# An antibody Fv against dCMP deaminase

The target is dCMP deaminase, the enzyme that converts dCMP to dUMP. The site considered here combines the N-terminal helix of the sequence shown with a loop, a helix and a strand near its C-terminus.

Target sequence: MKDKFINYYMDVAKRTALLSYAEKLKVGSIIVKEDRIISIGYNGTPSGFDNVAEYVLEDGSLKTKDETIHAEMNAISKLAKSSESGFGAVMFITHSPCIQCSKGIYSSGIKEVYYSQEYRDPSGLKFLEKCGIKVERVL

Starting Fv: VH: QVQLVQSGAEVKKPGSSVKVSCKASGYTFTSYAIHWVRQAPGQGLEWIGVIDPSNGDTAYNQKFKGRATITADKSTSTAYMELSSLRSEDTAVYYCARTPLRSRGSDGAGIVWGQGTLVTVSS VL: QIQLTQSPSSLSASVGDRVTITCSASSSILYLYWYQQKPGKAPKAWIYKDSNLASGVPSRFSGSGSGTDYTLTISSLQPEDFATYYCQQDYLLPYTFGGGTKVEIK

Backbone model:
Amino acid sequence: MKDKFINYYMDVAKRTALLSYAEKLKVGSIIVKEDRIISIGYNGTPSGFDNVAEYVLEDGSLKTKDETIHAEMNAISKLAKSSESGFGAVMFITHSPCIQCSKGIYSSGIKEVYYSQEYRDPSGLKFLEKCGIKVERVL
Amino acid sequence: QVQLVQSGAEVKKPGSSVKVSCKASGYTFTSYAIHWVRQAPGQGLEWIGVIDPSNGDTAYNQKFKGRATITADKSTSTAYMELSSLRSEDTAVYYCARTPLRSRGSDGAGIVWGQGTLVTVSS
Amino acid sequence: QIQLTQSPSSLSASVGDRVTITCSASSSILYLYWYQQKPGKAPKAWIYKDSNLASGVPSRFSGSGSGTDYTLTISSLQPEDFATYYCQQDYLLPYTFGGGTKVEIK
Repeated sequence: MKDKFINYYMDVAKRTALLSYAEKLKVGSIIVKEDRIISIGYNGTPSGFDNVAEYVLEDGSLKTKDETIHAEMNAISKLAKSSESGFGAVMFITHSPCIQCSKGIYSSGIKEVYYSQEYRDPSGLKFLEKCGIKVERVL
Repeated sequence: QVQLVQSGAEVKKPGSSVKVSCKASGYTFTSYAIHWVRQAPGQGLEWIGVIDPSNGDTAYNQKFKGRATITADKSTSTAYMELSSLRSEDTAVYYCARTPLRSRGSDGAGIVWGQGTLVTVSS
Repeated sequence: QIQLTQSPSSLSASVGDRVTITCSASSSILYLYWYQQKPGKAPKAWIYKDSNLASGVPSRFSGSGSGTDYTLTISSLQPEDFATYYCQQDYLLPYTFGGGTKVEIK
């Protein structure tokens, strides 16, 4: 993929992140195949839940609710509800995936991942590399 | 031959600004990130920030946010770092360094440093 | 931010000695980099992605480690190896360097 399209799709993922109502971290993801965006996702609670992604703890800090779904999993799950397949697709994510989302990325057949910012724990990136998935950071 | 050639040494008064240039040659300028790193006399290395020259996107060390501005001119293959509101503790050698934009899977052959630019801030 | 703690901060050694420098990260990182710097010169890439030698680096140098604990080893110190060595992480912003290890001739 040429650099101008890599930058373009990362910008779309970043714009998608702005749809998130999470206060702790806004994450966006898109899935691209054959020059088309076939899915988008942002972190948030399922349809029918309130738009509050975090608990406020006693010390005033935020903890992500268990029902809050990661952007990557939202994008992948939408493919499962559609006739589109993630096999051989490319994912763009604003933040590096955690280990659980990385398992979903692999299992969906995605071959290539671009991300912008590192997530605290590198275990997801290590897993994707072990799986032979092409993983690249976009500034 | 990959090269990063920086502008010459500067002497500045407190409260002023400095703009250091970093001229790149021997490679595709927009395919690599340019970092700025400084080193105070007798001290270690401190990262200032980075630019992607293809689109102008930047990231900064929060210590310098509001004072440092990193830019790139694709037409001249030159990156710039401007530091404002200079203080005596900003006296340092300022380096530019190139790294691959797509660092996952890249090798160390992509990392190149400029020669450094001494900026002296004194009254 | 991720703090990198290098040990020792300086050492004196003789030509032929085995030298080990450590770099400890405050939290897990993906890759560690090493730079060599001689007085009055810009740093040079020395070891990238934990253990890979940069072009032109002698095979007496090696890097190892993962997660938080990393080492640079010189199997038989040579006169040209007297320098300051810095570790660096590029995993979380801001990118950070270790405090450096100055290797001096005894």

Numbering runs sequentially along each chain, without an antibody numbering scheme. Binder residues carry the label VH or VL, and unlabelled residues belong to the target. Each mutant is made from, and compared with, the best design so far, called the incumbent. However plausible they look, all structures and binding effects here are computed, not measured.

## CDR-H1 and the CDR3 loops

We begin with VH S31D and VL Y95M. VH Ser31 has no stable target contact, while VL Tyr95 hydrogen-bonds to Arg137. With these changes, predicted binding comes out far weaker than for the incumbent. The mutant cannot be placed reliably on the target, so its contacts are unknown. Methionine cannot replace a hydroxyl, but the new negative charge could equally be responsible.

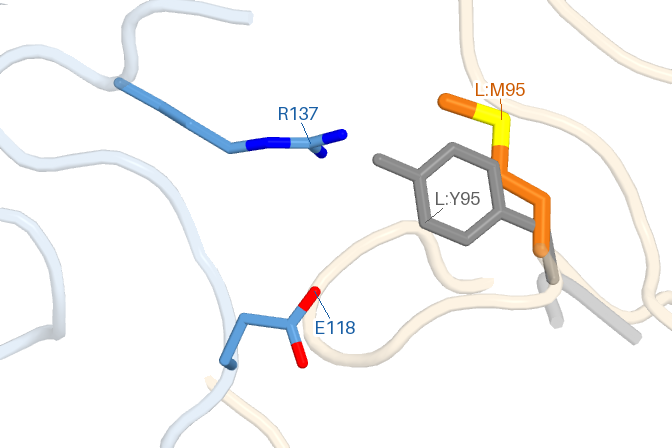
VL Y95M near target Glu118 and Arg137, with the old side chain in gray, the new one in orange and target residues in blue. These views use one predicted model apiece and draw its polar contacts as dashes; the description keeps to bonds found in a majority of the models.

The next mutant pairs VH S31R, at that same non-contacting position, with VH R102M. VH Arg102 forms a salt bridge with Asp3 and lies against Glu136. Predicted affinity is greatly decreased relative to the incumbent, and no dependable binding geometry emerges. Methionine is long but uncharged, so losing the salt bridge is a reasonable explanation, although this pair does not isolate it.

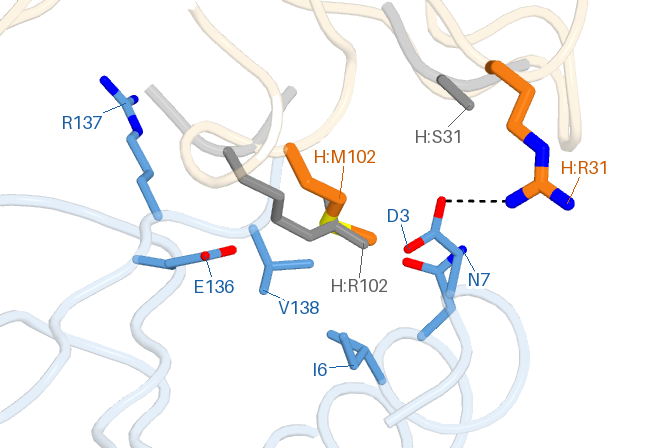
VH R102M and VH S31R, with target residues including Asp3, Ile6 and Glu136.

## CDR-L1 and the helix it faces

VL L30Y replaces a leucine that rests on Pro122, Leu125 and Lys126, where a target loop leads into a helix. The prediction marks this as probably a worse binder. Its placement is uncertain. Perhaps the larger side chain is hard to accommodate as this particular Fv sits, but there are no contacts to confirm that.

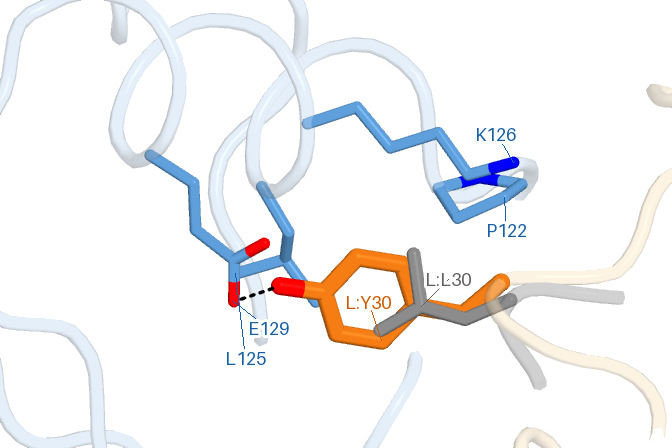
VL L30Y beside target Pro122, Leu125, Lys126 and Glu129.

Next door, VL I29V shortens an isoleucine that only grazes Pro122 and Lys126. The change is predicted to leave affinity about the same, and it is not kept. Valine brushes the same residues, which suggests that the missing methyl group contributes little here.

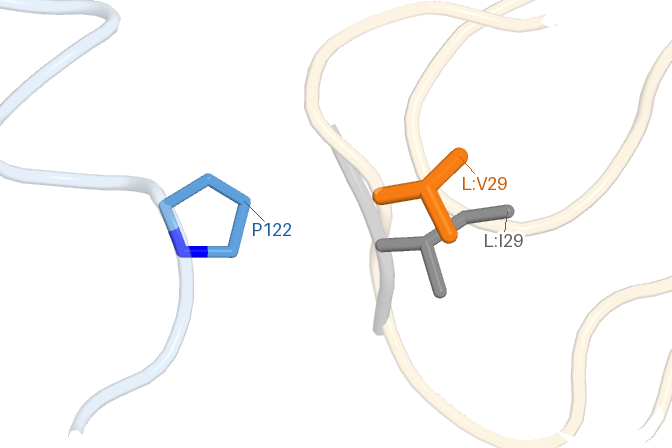
VL I29V beside target Pro122.

## CDR-H3 and the neighbouring VL loops

VH R104P comes together with VL L92E. VH Arg104 makes a salt bridge with Glu118 and touches Val135 and Glu136, while lying near the like charge of Arg137. VL Leu92 also touches Glu118. In modelled binding, this mutant underperforms the incumbent, and its contacts cannot be assigned. Removing a positive charge and adding a negative one beside Glu118 may be unfavorable, and proline may also constrain the loop.

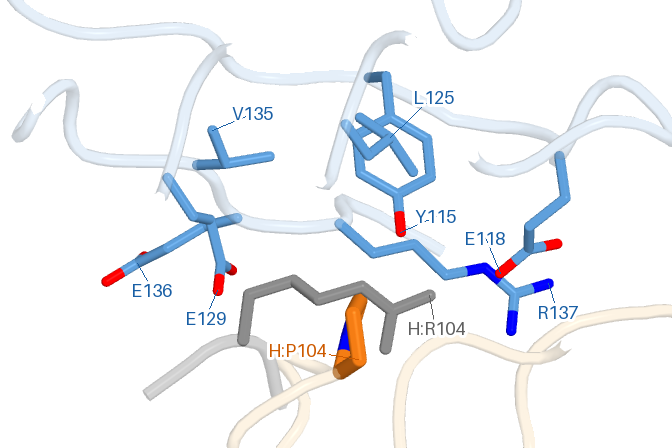
VH R104P, with target residues including Glu118, Val135, Glu136 and Arg137.

VH L101F enlarges a leucine that makes only glancing contact with Arg137. With this change, predicted affinity falls steeply. No trustworthy complex results, and so slight an original contact does not explain the loss. The ring might disturb the shape of CDR-H3.

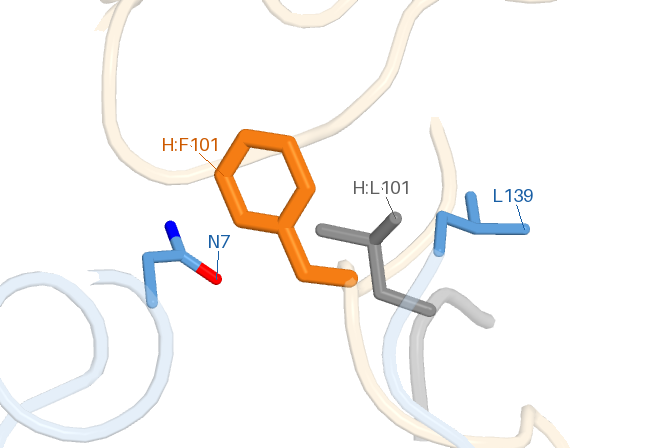
VH L101F with target Asn7 and Leu139.

Now take VL L30I with VL D90N. VL Leu30 sits on Pro122, Leu125 and Lys126, and VL Asp90 has a backbone hydrogen bond with Arg137. Computed binding comes out far weaker than for the incumbent, with no well-defined docking. Both changes look conservative, yet one moves a branch point and the other removes a charge near an arginine. Either could matter.

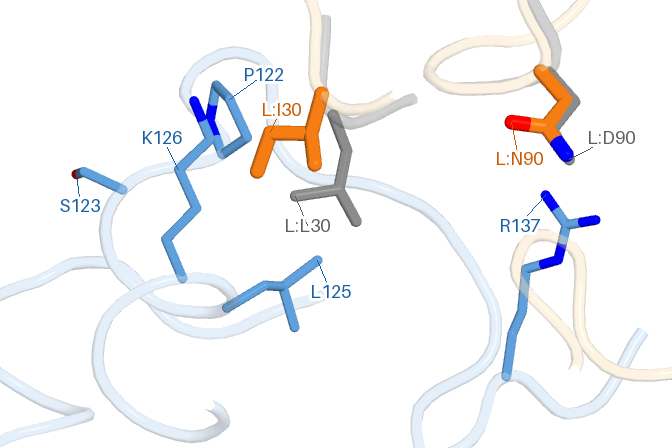
VL L30I and VL D90N, laid onto the earlier design's pose, near target Pro122, Leu125, Lys126 and Arg137.

VL L30F puts phenylalanine in place of that same leucine against the helix. Predicted affinity is sharply decreased relative to the incumbent, and the bound arrangement is unresolved. The loss exceeds that with tyrosine, suggesting that hydrophobic bulk alone does not suit this position.

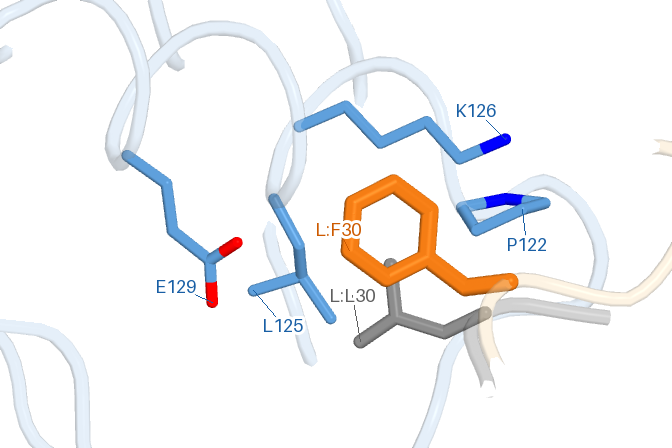
VL L30F, laid onto the earlier design's pose, beside target Pro122, Leu125, Lys126 and Glu129.

VH R102H alters only the arginine that pairs with Asp3 and touches Glu136. The change is predicted to compromise affinity severely. No reliable contacts are available, but histidine is shorter and mostly neutral, so it probably supplies neither the reach nor the charge that this acidic patch favors.

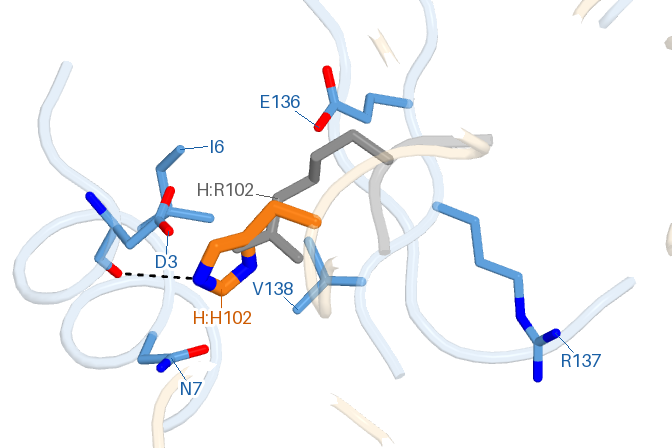
VH R102H, with target residues including Asp3, Ile6 and Glu136.

VH R104N replaces the arginine that bridges to Glu118 and lies along Val135 and Glu136. This mutant's predicted binding underperforms the incumbent's, and its position on the target is unsettled. Asparagine would ease any repulsion from Arg137, but the loss of charge pairing and reach seems to cost more.

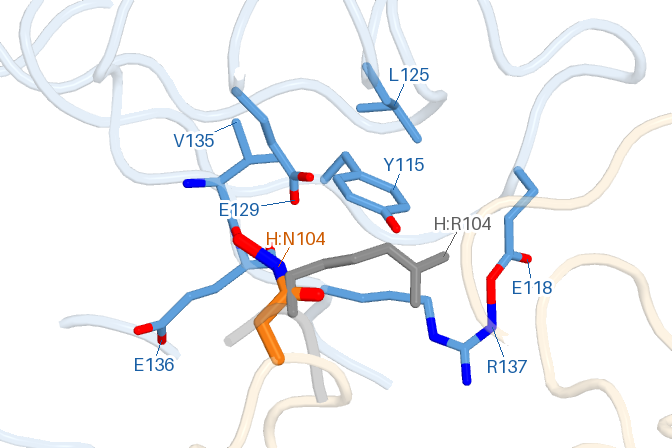
VH R104N, with target residues including Glu118, Glu136 and Arg137.

## The Glu118 loop and the target's C-terminus

Still working from the starting design, we combine VH D57F and VL L92S. VH Asp57 scarcely reaches Leu139, and VL Leu92 leans on Glu118. In predicted binding, the mutant outperforms the incumbent, and both changes are carried forward.

VH Phe57 now packs against Leu139, while VL Ser92 keeps contact with Glu118 and adds a hydrogen bond to it. Elsewhere, VH Arg104 gains a backbone hydrogen bond with Glu136. Each new side chain appears better matched to its partner, a ring for a leucine and a hydroxyl for a carboxylate, but their contributions cannot be separated.

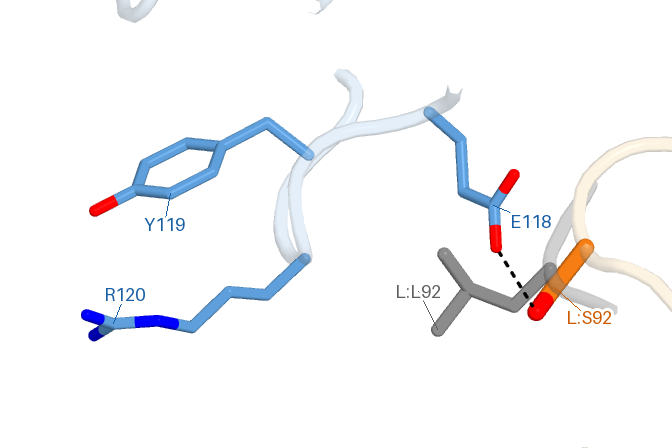
VL L92S beside target Glu118, Tyr119 and Arg120.

The following mutant carries VH T99G and VH S103Y. VH Thr99 makes no persistent target contact, and VH Ser103 lightly touches Val135 and Glu136. With these changes, expected affinity falls a long way, and no credible placement is found. The sparse original contacts do not account for this. Glycine may loosen CDR-H3, or tyrosine may crowd the target strand.

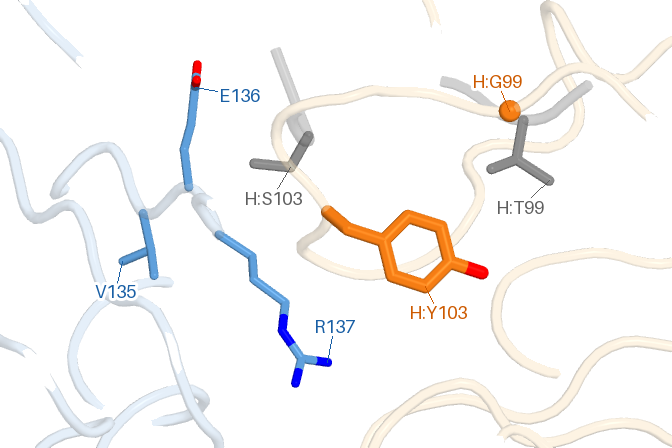
VH S103Y and VH T99G, laid onto the earlier design's pose, near target Val135, Glu136 and Arg137.

## The target's helices and the strand near them

VL L30Y returns, now alongside VH Phe57 and VL Ser92. The leucine still contacts Pro122, Leu125 and Lys126. With this change, predicted binding comes out stronger than for the incumbent, and the tyrosine is kept.

VL Tyr30 retains those partners and extends to Glu129, touching it and forming a hydrogen bond. VL Tyr91 gains a hydrogen bond to Ser96 and contact with Asp121. VL Leu93 gains a backbone hydrogen bond with Glu118, while VH Arg104 loses its own with Glu136. The same change is unfavorable in the starting design, so the intervening pair probably lets the Fv sit in a way that accommodates the ring. A change's effect depends on its background.

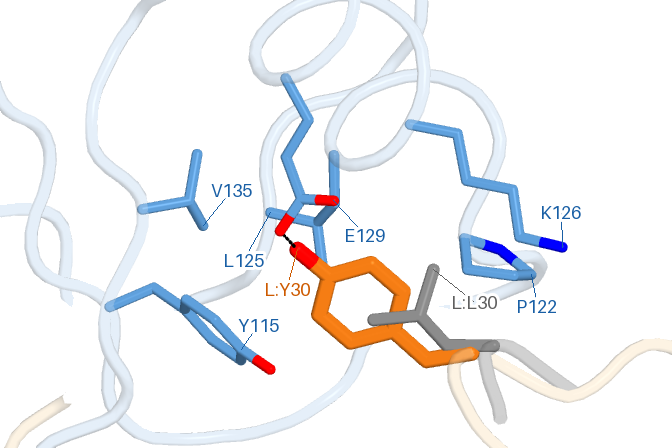
VL L30Y, with target residues including Pro122, Leu125, Lys126 and Glu129.

VH S54T is next, together with VL I29V. In the incumbent, VH Ser54 hydrogen-bonds to Asn7, and VL Ile29 has a backbone hydrogen bond with Lys126. Predicted affinity is increased, and both changes join the incumbent. Both bonds persist, and VH Thr54 adds packing against Asp3. Threonine's extra methyl group is a tempting explanation, since VL I29V alone is neutral in the starting design, but neither change is isolated in this background.

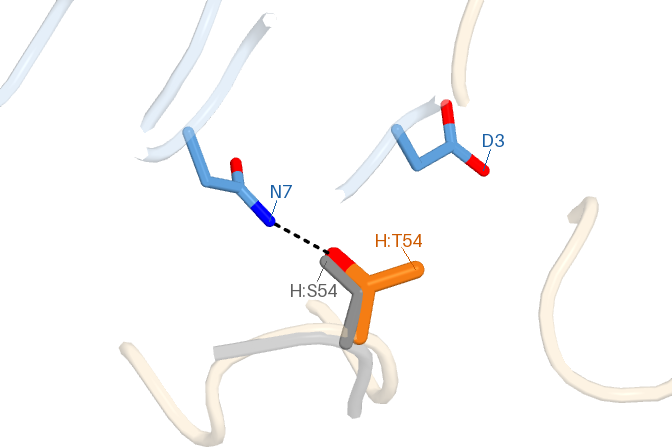
VH S54T beside target Asp3 and Asn7.

VL Y95A removes a ring that by now only skims Arg137. The prediction marks this as probably a better binder, and it becomes the incumbent. VL Ala95 has no lasting target contact. However, VH Arg102 gains a hydrogen bond to the backbone of Arg137, while VL Leu93 loses its backbone bond with Glu118. The benefit seems indirect, perhaps because a small side chain gives the neighbouring loops room to settle.

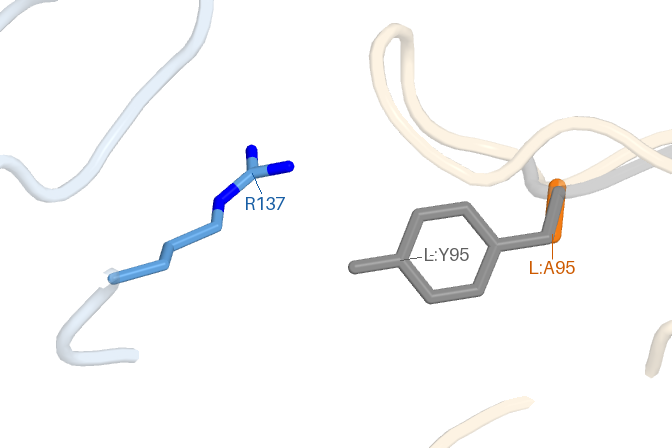
VL Y95A near target Arg137.

Consider VH R104P with VL Y30F. VH Arg104 now lies against Lys134, despite their like charges. VL Tyr30 covers Pro122, Leu125, Lys126 and Glu129, with a hydrogen bond to Glu129 and a backbone bond with Lys126. The pair is predicted to compromise affinity and is dropped.

VL Phe30 keeps the backbone bond and most of the packing, and reaches Val135, but loses Glu129. VH Pro104 has no regular target contact. Farther away, VH Asp52 leaves Leu139, and the hydrogen bonds from VH Asn55 to Asn7 and from VH Arg102 to the Arg137 backbone disappear. The missing hydroxyl and a stiffened CDR-H3 may both contribute.

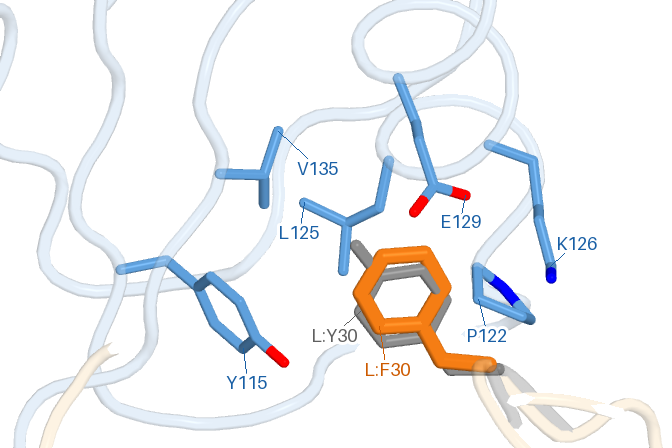
VL Y30F, with target residues including Pro122, Lys126, Glu129 and Val135.

VH R104Q and VL Y30I replace the same arginine beside Lys134 and the same tyrosine on the helix. In computed binding, this mutant underperforms the incumbent by a wide margin, and no reliable complex is obtained. Isoleucine lacks the reach and the hydroxyl to bond with Glu129, which may explain part of the loss, though glutamine could share the responsibility.

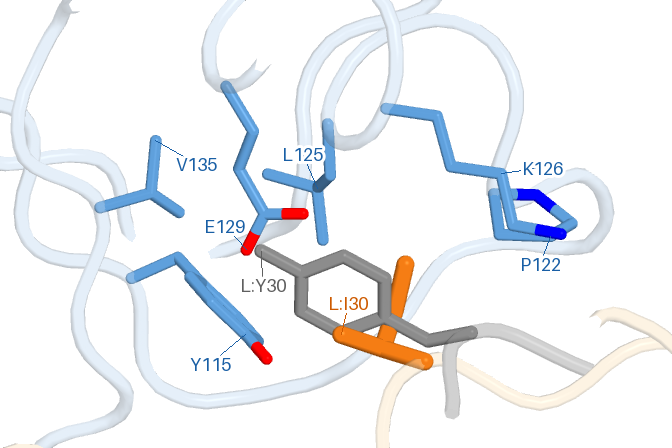
VL Y30I, with target residues including Pro122, Leu125, Lys126 and Glu129.

## The interface as a whole

The best design carries VH S54T and D57F with VL I29V, L30Y, L92S and Y95A. It is predicted to bind far better than the starting Fv, and its interface is modelled with confidence.

Final Fv: VH: QVQLVQSGAEVKKPGSSVKVSCKASGYTFTSYAIHWVRQAPGQGLEWIGVIDPTNGFTAYNQKFKGRATITADKSTSTAYMELSSLRSEDTAVYYCARTPLRSRGSDGAGIVWGQGTLVTVSS VL: QIQLTQSPSSLSASVGDRVTITCSASSSVYYLYWYQQKPGKAPKAWIYKDSNLASGVPSRFSGSGSGTDYTLTISSLQPEDFATYYCQQDYSLPATFGGGTKVEIK

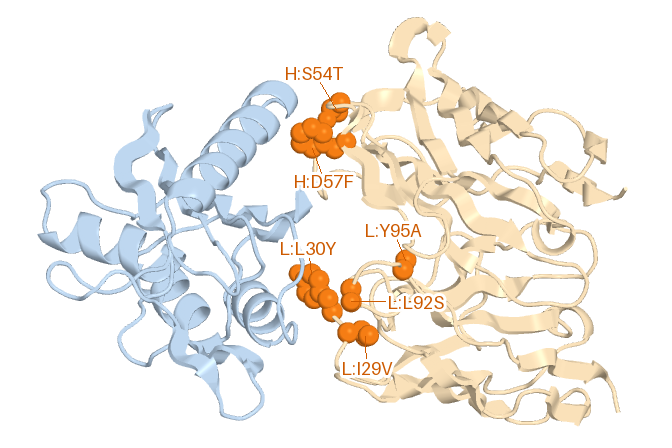
The whole final complex, with the target in pale blue, the binder in pale orange and the side chains that differ from the start as orange spheres.

What does this target want? Around Pro122 and the following helix, the predictions favor rings that both pack and hydrogen-bond. VL Tyr30 does this once the background suits it, sharing Glu129 with VL Tyr31, while VL Asp50 pairs with Lys126. VL Tyr91, never changed here, spreads across the adjoining loop and bonds to Ser96. Nearby, Glu118 accepts the small hydroxyl side chain of VL Ser92, and Arg137 makes backbone hydrogen bonds with VL Asp90 and VL Tyr91. Alanine is preferred to tyrosine at VL position 95 once the ring has little contact left.

On the VH side, the predictions favor a long, positive side chain at position 102, linking Asp3 to the C-terminal strand. Small polar residues, VH Thr54, VH Asn55 and VH Ser103, serve Asn7 and Glu136, while VH Val50 and VH Phe57 give Leu139 hydrophobic cover.

The predictions argue against replacing VH Arg102, putting phenylalanine at VH position 101, or using phenylalanine or isoleucine at VL position 30, although isoleucine appears only in paired changes. Every mutant lacking VH Arg104 also fares worse, so a nearby like charge is not sufficient reason to remove it.